The target was an acyl carrier protein from unclassified Flavobacteriales.

Target sequence: MEGLFQQIQELMREVFENKQLIITNETSAKEIAEWNSLNHVLFIAAIEKKFNVSFTLDEMISFANVGDIVTCLKTKI

Starting nanobody, numbered sequentially along the chain: QVQLQESGGGLVQAGGSLRLSCAASGRTDRPYPVGWFRQAPGKEREFVAAISGSGRVTKYVDSVKGRFTISRDNSKNTVYLEMNSLKPEDTAVYYCGAQVVFYTPGGEKTNEDYWGQGTQVTVSS

Backbone model:
């Protein structure tokens, strides 16, 4: 079983169509050119589908980095 | 530079259907995500649907789920929005957009927004 962080990395690679992406908890859109607002919406949708959870709009706009997304996801699974 | 052009809008009776197209030109050798947005008079532009570059991931605003379908044909550099069971509340100018500044974690911003000119959709009751 892959850890949650590795699963999130694989989803990001798939949605952003960049197999070379490597992320940390501090990774933000500043480091990833493909992480624009449309891809953010689609990335969150992919997480929602994979883990059968929902994020509110307020949550989606509040994330500062991958770590925030993972922390929020943990409260829902 | 990417240019986007919407087509397929028009006047339709409630319950009817329309198919919008968003044709991209310019540097299109890599697919990138595209969104459909709409703006009614006096209102802010609101999100309708988005599709990933590959076409495998989609997202819809709740009010159109089950009625609208977004798709793409990358061989034609075109994204489509099929709108079924149209309601008067769907009346708006519809825009497709790419590399749209919205919200990203950490404040990444692209200052290059690519919007089409818009296509009017009017749904009569």
């Amino acid at each position: 079983m892959e850890g949650l962080f590795q699963q999130i990395q694989e989803l990001m690679r798939e949605v952003f169509e960049n197999k070379q992406l490597i992320i940390t908890n501090e990774t933000s859109a500043k480091e990833i050119a493909e992480w624009n607002s449309l891809n953010h919406v689609l990335f969150i949708a992919a997480i929602e589908k994979k883990f059968n959870v929902s994020f509110t709009l307020d949550e989606m706009i509040s994330f500062a980095n991958v770590g925030d997304i993972v922390t929020c996801l943990k409260t829902k699974i | 530079q990417v240019q986007l052009q919407e087509s397929g809008g028009g006047l339709v009776q409630a319950g009817g259907s329309l198919r919008l197209s968003c044709a991209a030109s310019g540097r299109t050798d890599r697919p990138y995500p595209v969104g459909w947005f709409r703006q009614a008079p006096g209102k802010e532009r609101e999100f309708v649907a988005a599709i990933s570059g590959s076409g495998r991931v989609t997202k819809y605003v709740d009010s159109v789920k089950g009625r609208f379908t977004i798709s793409r044909d990358n061989s034609k550099n075109t994204v489509y929005l099929e709108m079924n069971s149209l309601k008067p509340e769907d009346t708006a100018v519809y825009y497709c957009g790419a590399q749209v500044v919205f919200y990203t974690p950490g404040g990444e911003k692209t200052n290059e927004d690519y919007w089409g000119q818009g296509t009017q959709v009017t749904v009569s009751s």

All structures and binding outcomes described here were computed rather than measured.

According to the prediction, the V34Y/A50R mutant bound the target worse than the starting design. It put two large side chains in place of small ones in CDR1 and CDR2. Neither design could be placed reliably on the target, so no contacts explained the loss, and the starting sequence remained the working design.

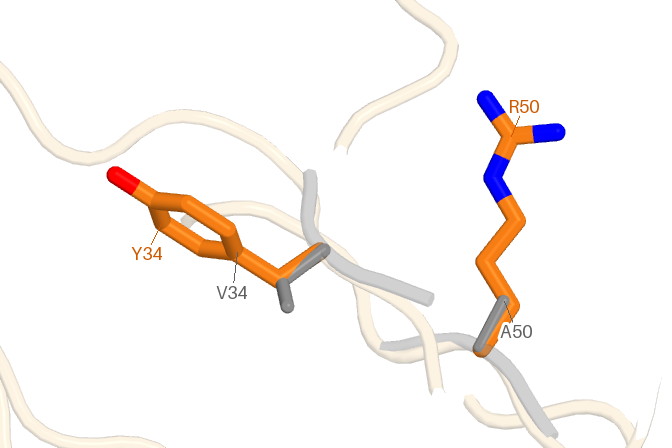
V34Y/A50R, with the old binder overlaid on the new pose and no target residue near enough to draw; close-ups show old side chains in gray, new ones in orange and target residues in blue. Only one of the repeated predictions is pictured each time, with dashes for its possible hydrogen bonds; only those that persist from model to model count as bonds in the text.

With S54D, interaction with the target was predicted to be essentially unaffected. The binding geometry stayed uncertain despite the added negative charge in CDR2, and serine was retained.

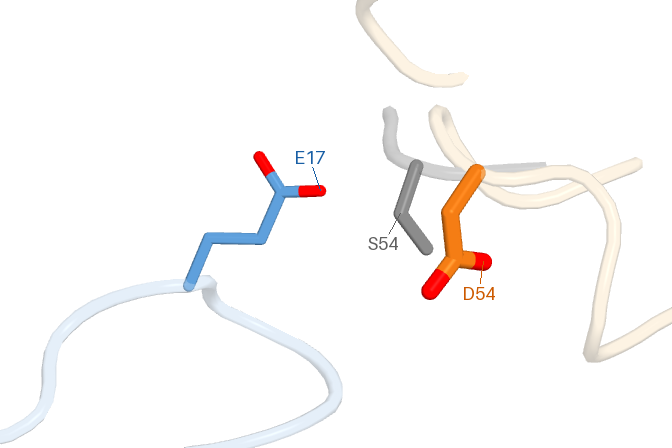
S54D, shown with target E17.

Predicted affinity after P33M was reduced. Methionine replaced a rigid CDR1 ring with a flexible chain, which may have loosened the loop, although there were no dependable contacts to confirm this. Proline stayed.

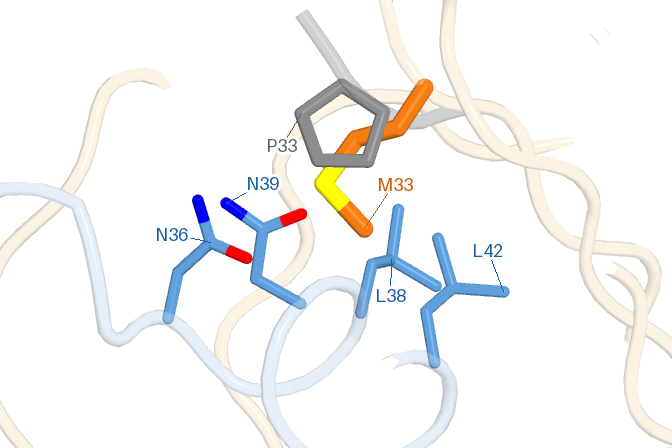
P33M, shown with target N36, L38, N39 and L42.

For the S54N/E112Y mutant, computed binding was weaker than that of the working design. It added an amide to CDR2 and exchanged a CDR3 acid for an aromatic ring. No settled interface emerged to explain the result, and the pair was dropped.

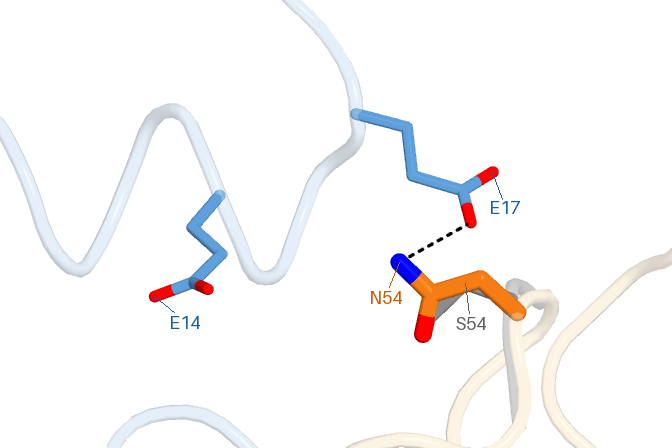
S54N from the double mutant, shown with target E14 and E17.

The S54A mutant was expected to bind about as tightly as the working design. Removing the hydroxyl left the nanobody's placement unresolved, and the mutation was not kept.

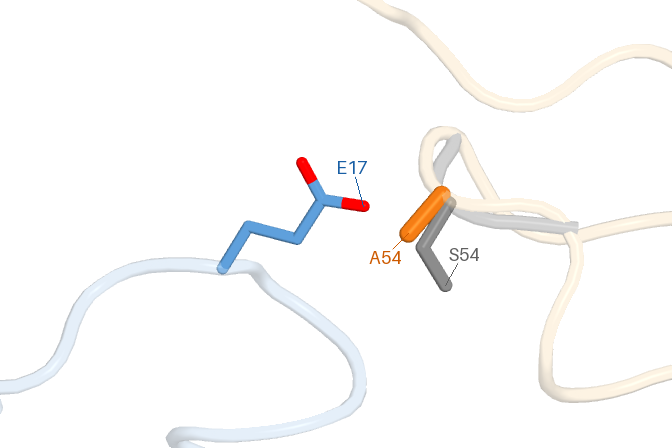
S54A, shown with target E17.

The Q99N/E108G mutant was predicted to bind much like the working design. Shortening one CDR3 amide and removing an acid from the same loop still gave no well-defined complex, so neither mutation was carried forward.

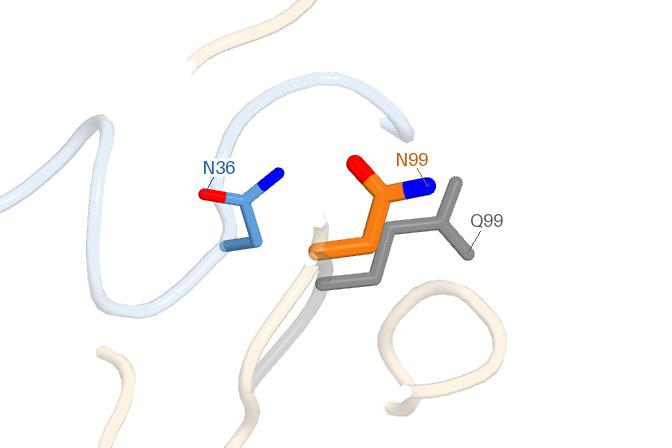
Q99N, shown with target N36.

With S54N alone, the modelled interaction was favoured. The nanobody now took up a defined position, with a backbone hydrogen bond between its N54 and target E17. Because that bond involved the main chain, it did not establish a need for the amide. This mutant became the working design, and its result suggested that E112Y had been the liability in the earlier pair.

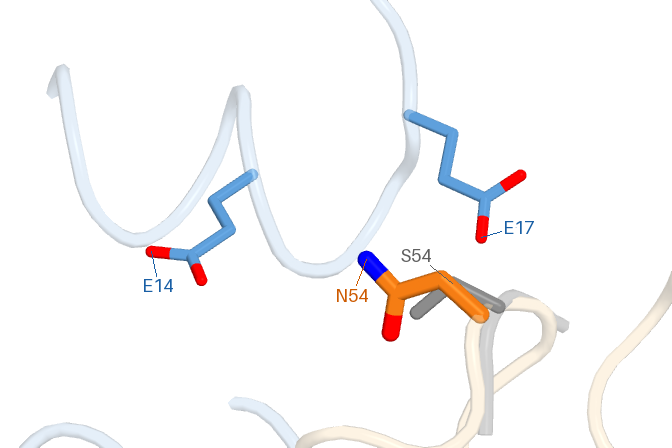
S54N, shown with target E14 and E17.

Computed affinity after V101T/E108D was about unchanged. Binder residue 101 only grazed target S37 as either valine or threonine, and D108 brushed target K30 where E108 had lacked a stable partner. Elsewhere, binder N54 gained packing against target E17, and binder K109 formed hydrogen bonds to the backbone of target I32 and A33. These additions brought no net benefit, and the mutant was set aside.

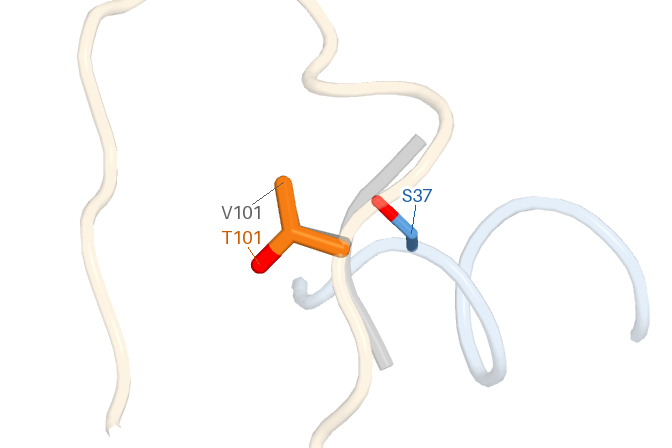
V101T, shown with target S37.

For I51Y/Y103I, predicted binding was far weaker than that of the working design. Binder I51 had lightly touched target L42, while Y103 had made a backbone hydrogen bond with target S37 and rested against target H40 and I61. The mutant lost its defined placement and was discarded. Extra bulk in CDR2, loss of the CDR3 aromatic ring, or both could have been responsible.

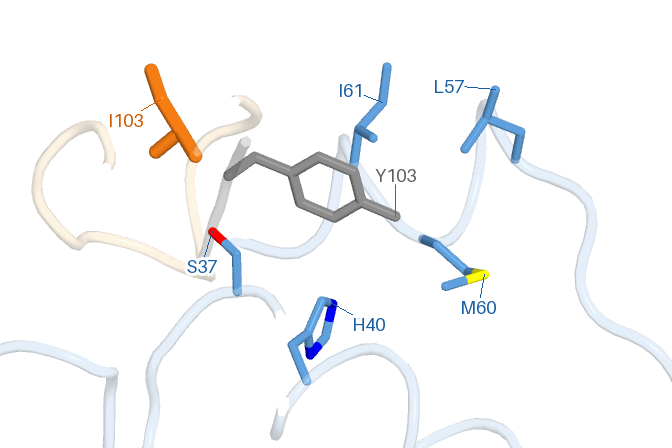
Y103I, shown with target S37, H40, L57, M60 and I61.

The A50N mutant was expected to bind far less tightly than the working design. The methyl group of A50 in CDR2 had sat against target L42, and with asparagine no reliable complex remained. A larger, polar side chain probably suited this close hydrophobic contact poorly, so alanine stayed.

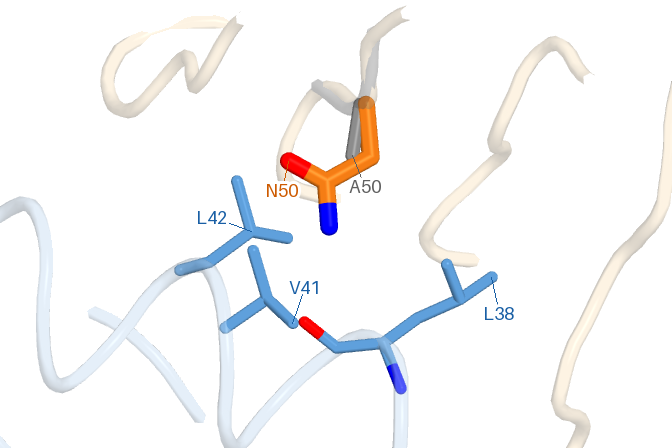
A50N overlaid on the earlier design's pose, with target L38, V41 and L42.

According to the prediction, V34S bound far worse than the working design. V34 in CDR1 had made only a glancing contact with target L38, too little to explain why the mutant's placement became uncertain. Valine, which was retained, may instead have supported the loop through packing within the nanobody.

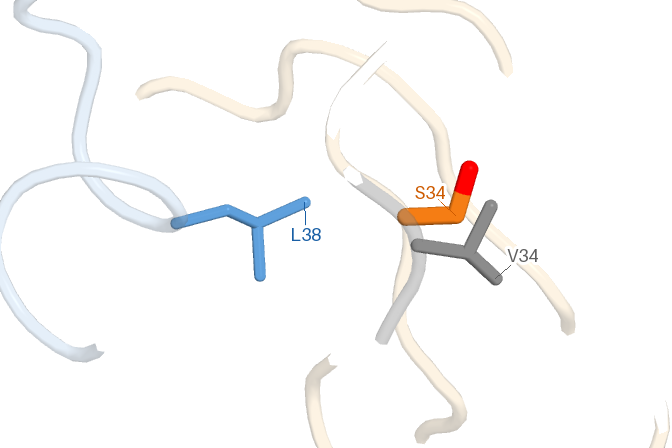
V34S, shown with target L38.

With T58F/E108K, the computed interaction was disfavoured. T58 in CDR2 had skimmed target L42 and A45, and E108 in CDR3 had held no lasting contact. Adding a bulky ring while reversing a charge left the complex poorly defined. The two effects could not be separated, and both mutations were dropped.

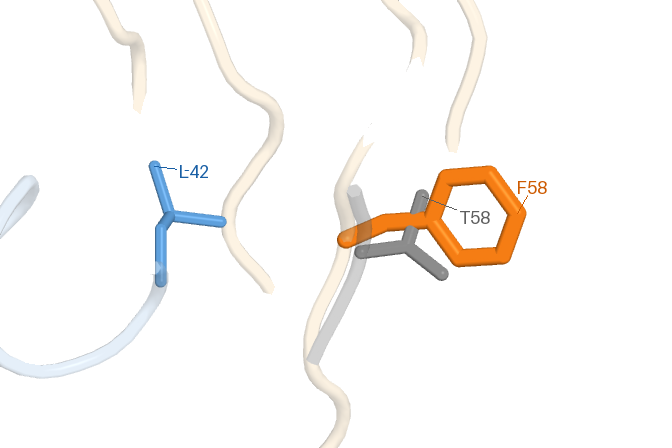
T58F, shown with target L42.

Predicted affinity after G107I/T110V was greatly improved. In CDR3, G107 had lacked a regular partner, whereas I107 nestled against target A29, W35, N36 and H40. Binder residue 110 made no persistent contact before or after. Binder N54 also gained packing against target E17, as did binder F102 against target L38. Burial of the isoleucine was a plausible explanation, but an indirect effect of valine on the loop was possible too. Both mutations entered the working design.

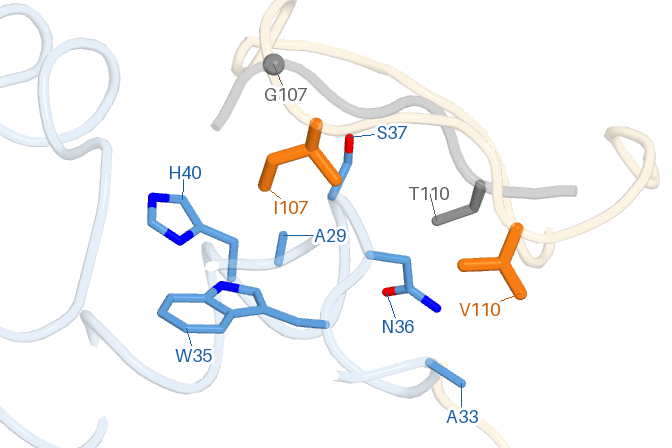
G107I/T110V, shown with target A29, A33, W35, N36, S37 and H40.

For Y103R, modelled binding was far weaker than that of the new working design. Binder Y103 had by now been lying against target L57 and M60, while arginine only just reached target I61. In this arrangement, a charged group seemed a poor substitute for an aromatic ring on a hydrophobic patch, and the mutant was rejected.

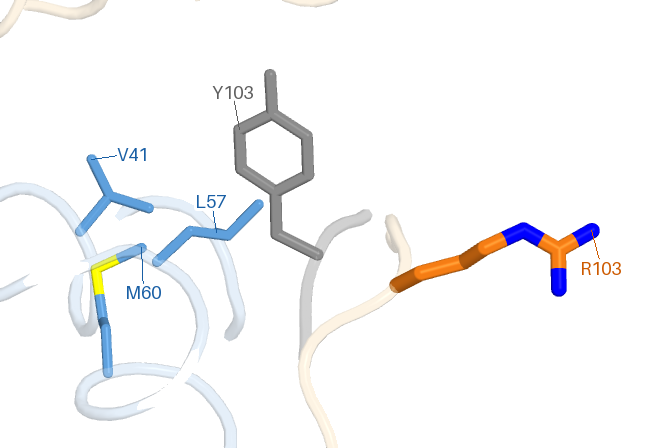
Y103R, shown with target V41, L57 and M60.

The R56K mutant was expected to bind about as tightly as the working design. R56 in CDR2 had formed a salt bridge with target E14, and lysine kept the charge but found no consistent partner. The bridge therefore appeared to contribute little here. With nothing gained, arginine stayed.

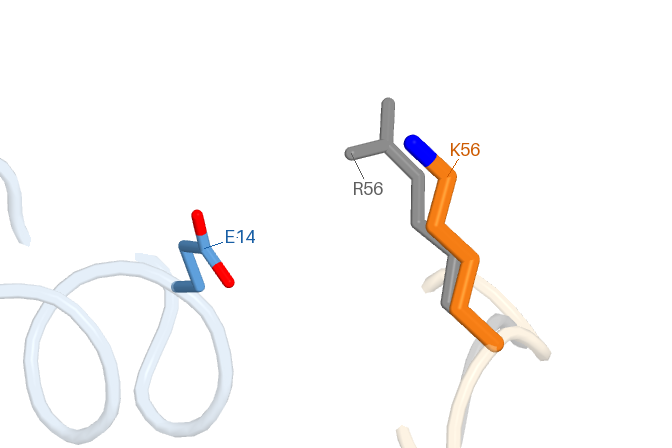
R56K, shown with target E14.

The A50R/R56Y mutant was predicted to bind far worse than the working design. Binder A50 had packed against target L42 and R56 had paired with target E14, but the mutant could not be positioned reliably and was dropped. Crowding at position 50 would fit the earlier losses with larger residues there, although a cost from Y56 could not be excluded.

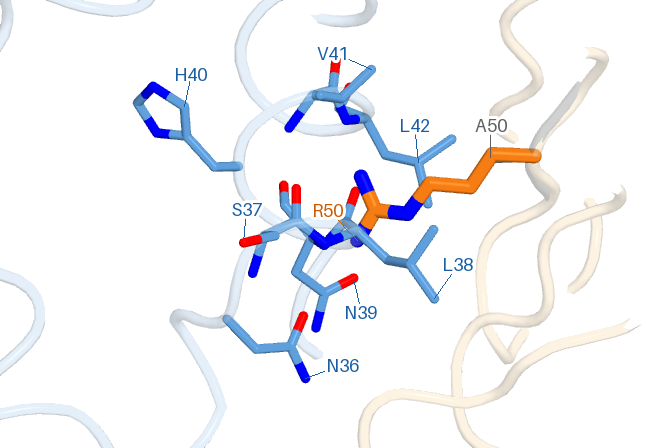
A50R overlaid on the earlier design's pose, with target residues N36 through L42.

With A98D/Y103G, the predicted interaction was strongly disfavoured. Binder A98 had grazed target L38, and D98 made only marginal contact with target N36 and L38. G103 gave up the tyrosine's packing against target L57 and M60, merely brushing I61. Neighbouring binder F102 lost its backbone hydrogen bond to target S37 and its packing against S37 and L38. A charge near leucine or a more flexible backbone may have disturbed this stretch of CDR3. Neither mutation was kept.

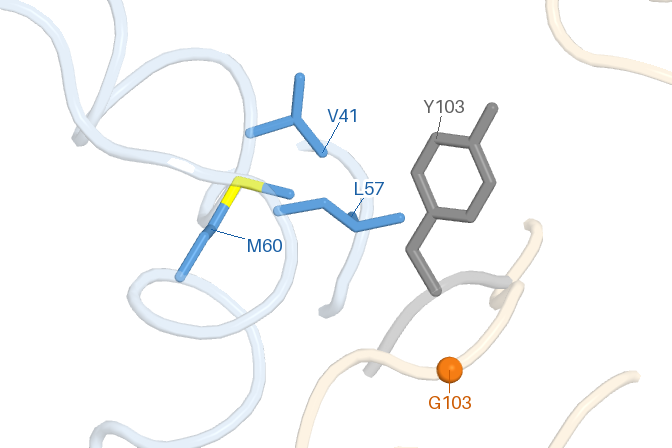
Y103G, shown with target V41, L57 and M60.

Computed affinity after N54S was improved. Binder N54 had hydrogen-bonded to target E14, packed against target E17 and made a backbone hydrogen bond with it. Serine kept the backbone bond and traded the other contacts for a further hydrogen bond to E17, which its short hydroxyl may have been well placed to make. The reversion joined the working design. Since the opposite exchange had helped earlier, the preference at 54 evidently depended on the CDR3 sequence.

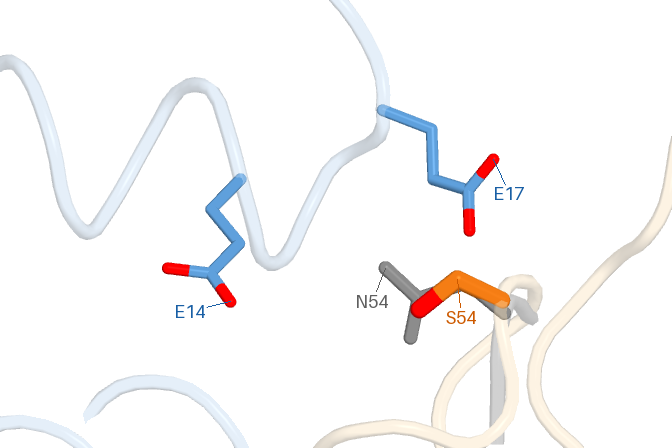
N54S, shown with target E14 and E17.

For Y103R/I107G, predicted binding was far stronger than that of the working design. Binder Y103 had packed against target L57 and M60, and I107 against target A29, W35 and N36, yet neither replacement held a stable contact. Binder V100 also lost its packing against target L38, and F102 against S37 and L38. In exchange, binder P31 settled against target E17, while binder Q99 packed against target N36 and hydrogen-bonded to the backbone of S37. This suggested that CDR3 had rearranged, perhaps helped by glycine's flexibility. The earlier, unfavourable Y103R mutant had carried both N54 and I107, so the reversal could not be assigned to glycine alone. Both mutations were kept.

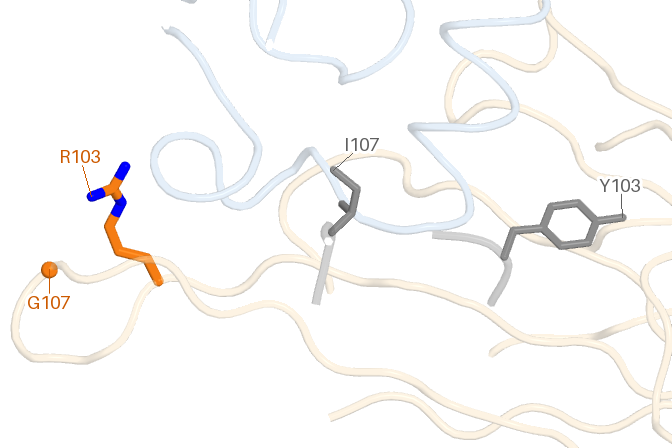
Y103R/I107G, with the old binder overlaid on the new pose and no target residue near enough to draw.

That mutant was the best design overall: QVQLQESGGGLVQAGGSLRLSCAASGRTDRPYPVGWFRQAPGKEREFVAAISGSGRVTKYVDSVKGRFTISRDNSKNTVYLEMNSLKPEDTAVYYCGAQVVFRTPGGEKVNEDYWGQGTQVTVSS

It was predicted to bind far better than the start, with a well-defined interface. Positions 54 and 107 had reverted, leaving only Y103R/T110V. Neither residue was among the main contacts, so their benefit was probably indirect.

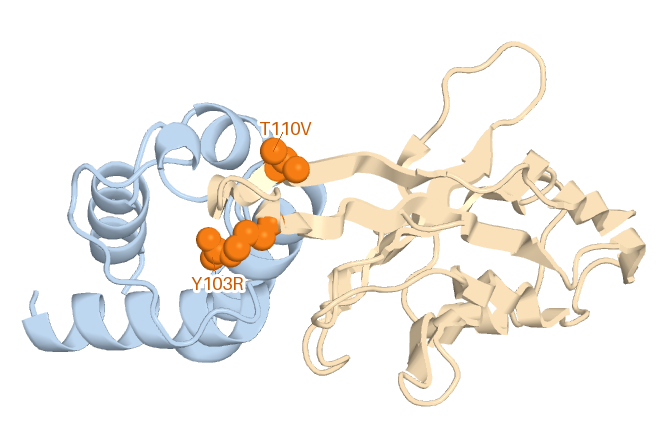
The final complex, with the target in pale blue, the binder in pale orange and the Y103R/T110V side chains as orange spheres.

Overall, the predictions favoured a binder that covered the target's hydrophobic helical surface with nonpolar groups. Binder P33 and framework F37 met target L38, A50 and V57 met target L42, and V57 and K59 lay against target A46 and A45, respectively. Polar side chains flanked this centre. On one side, the amides of binder Q99 and N111 engaged the target's N36 to L38 stretch, while V101 packed against target A33 and E34 and positively charged K109 paired with E34. On the other, binder R30, P31 and S54 gathered around target E17, and R56 paired with target E14, a bridge that had seemed dispensable earlier. Many of these positions were never varied, so their roles rested on the modelled structure alone.

The predictions favoured keeping a small nonpolar residue at binder position 50, proline at 33 and valine at 34, and avoiding larger polar or charged groups against target L42. At binder positions 54, 103 and 107, they favoured combinations over any fixed choice, the best being serine, arginine and glycine, respectively, together with V110.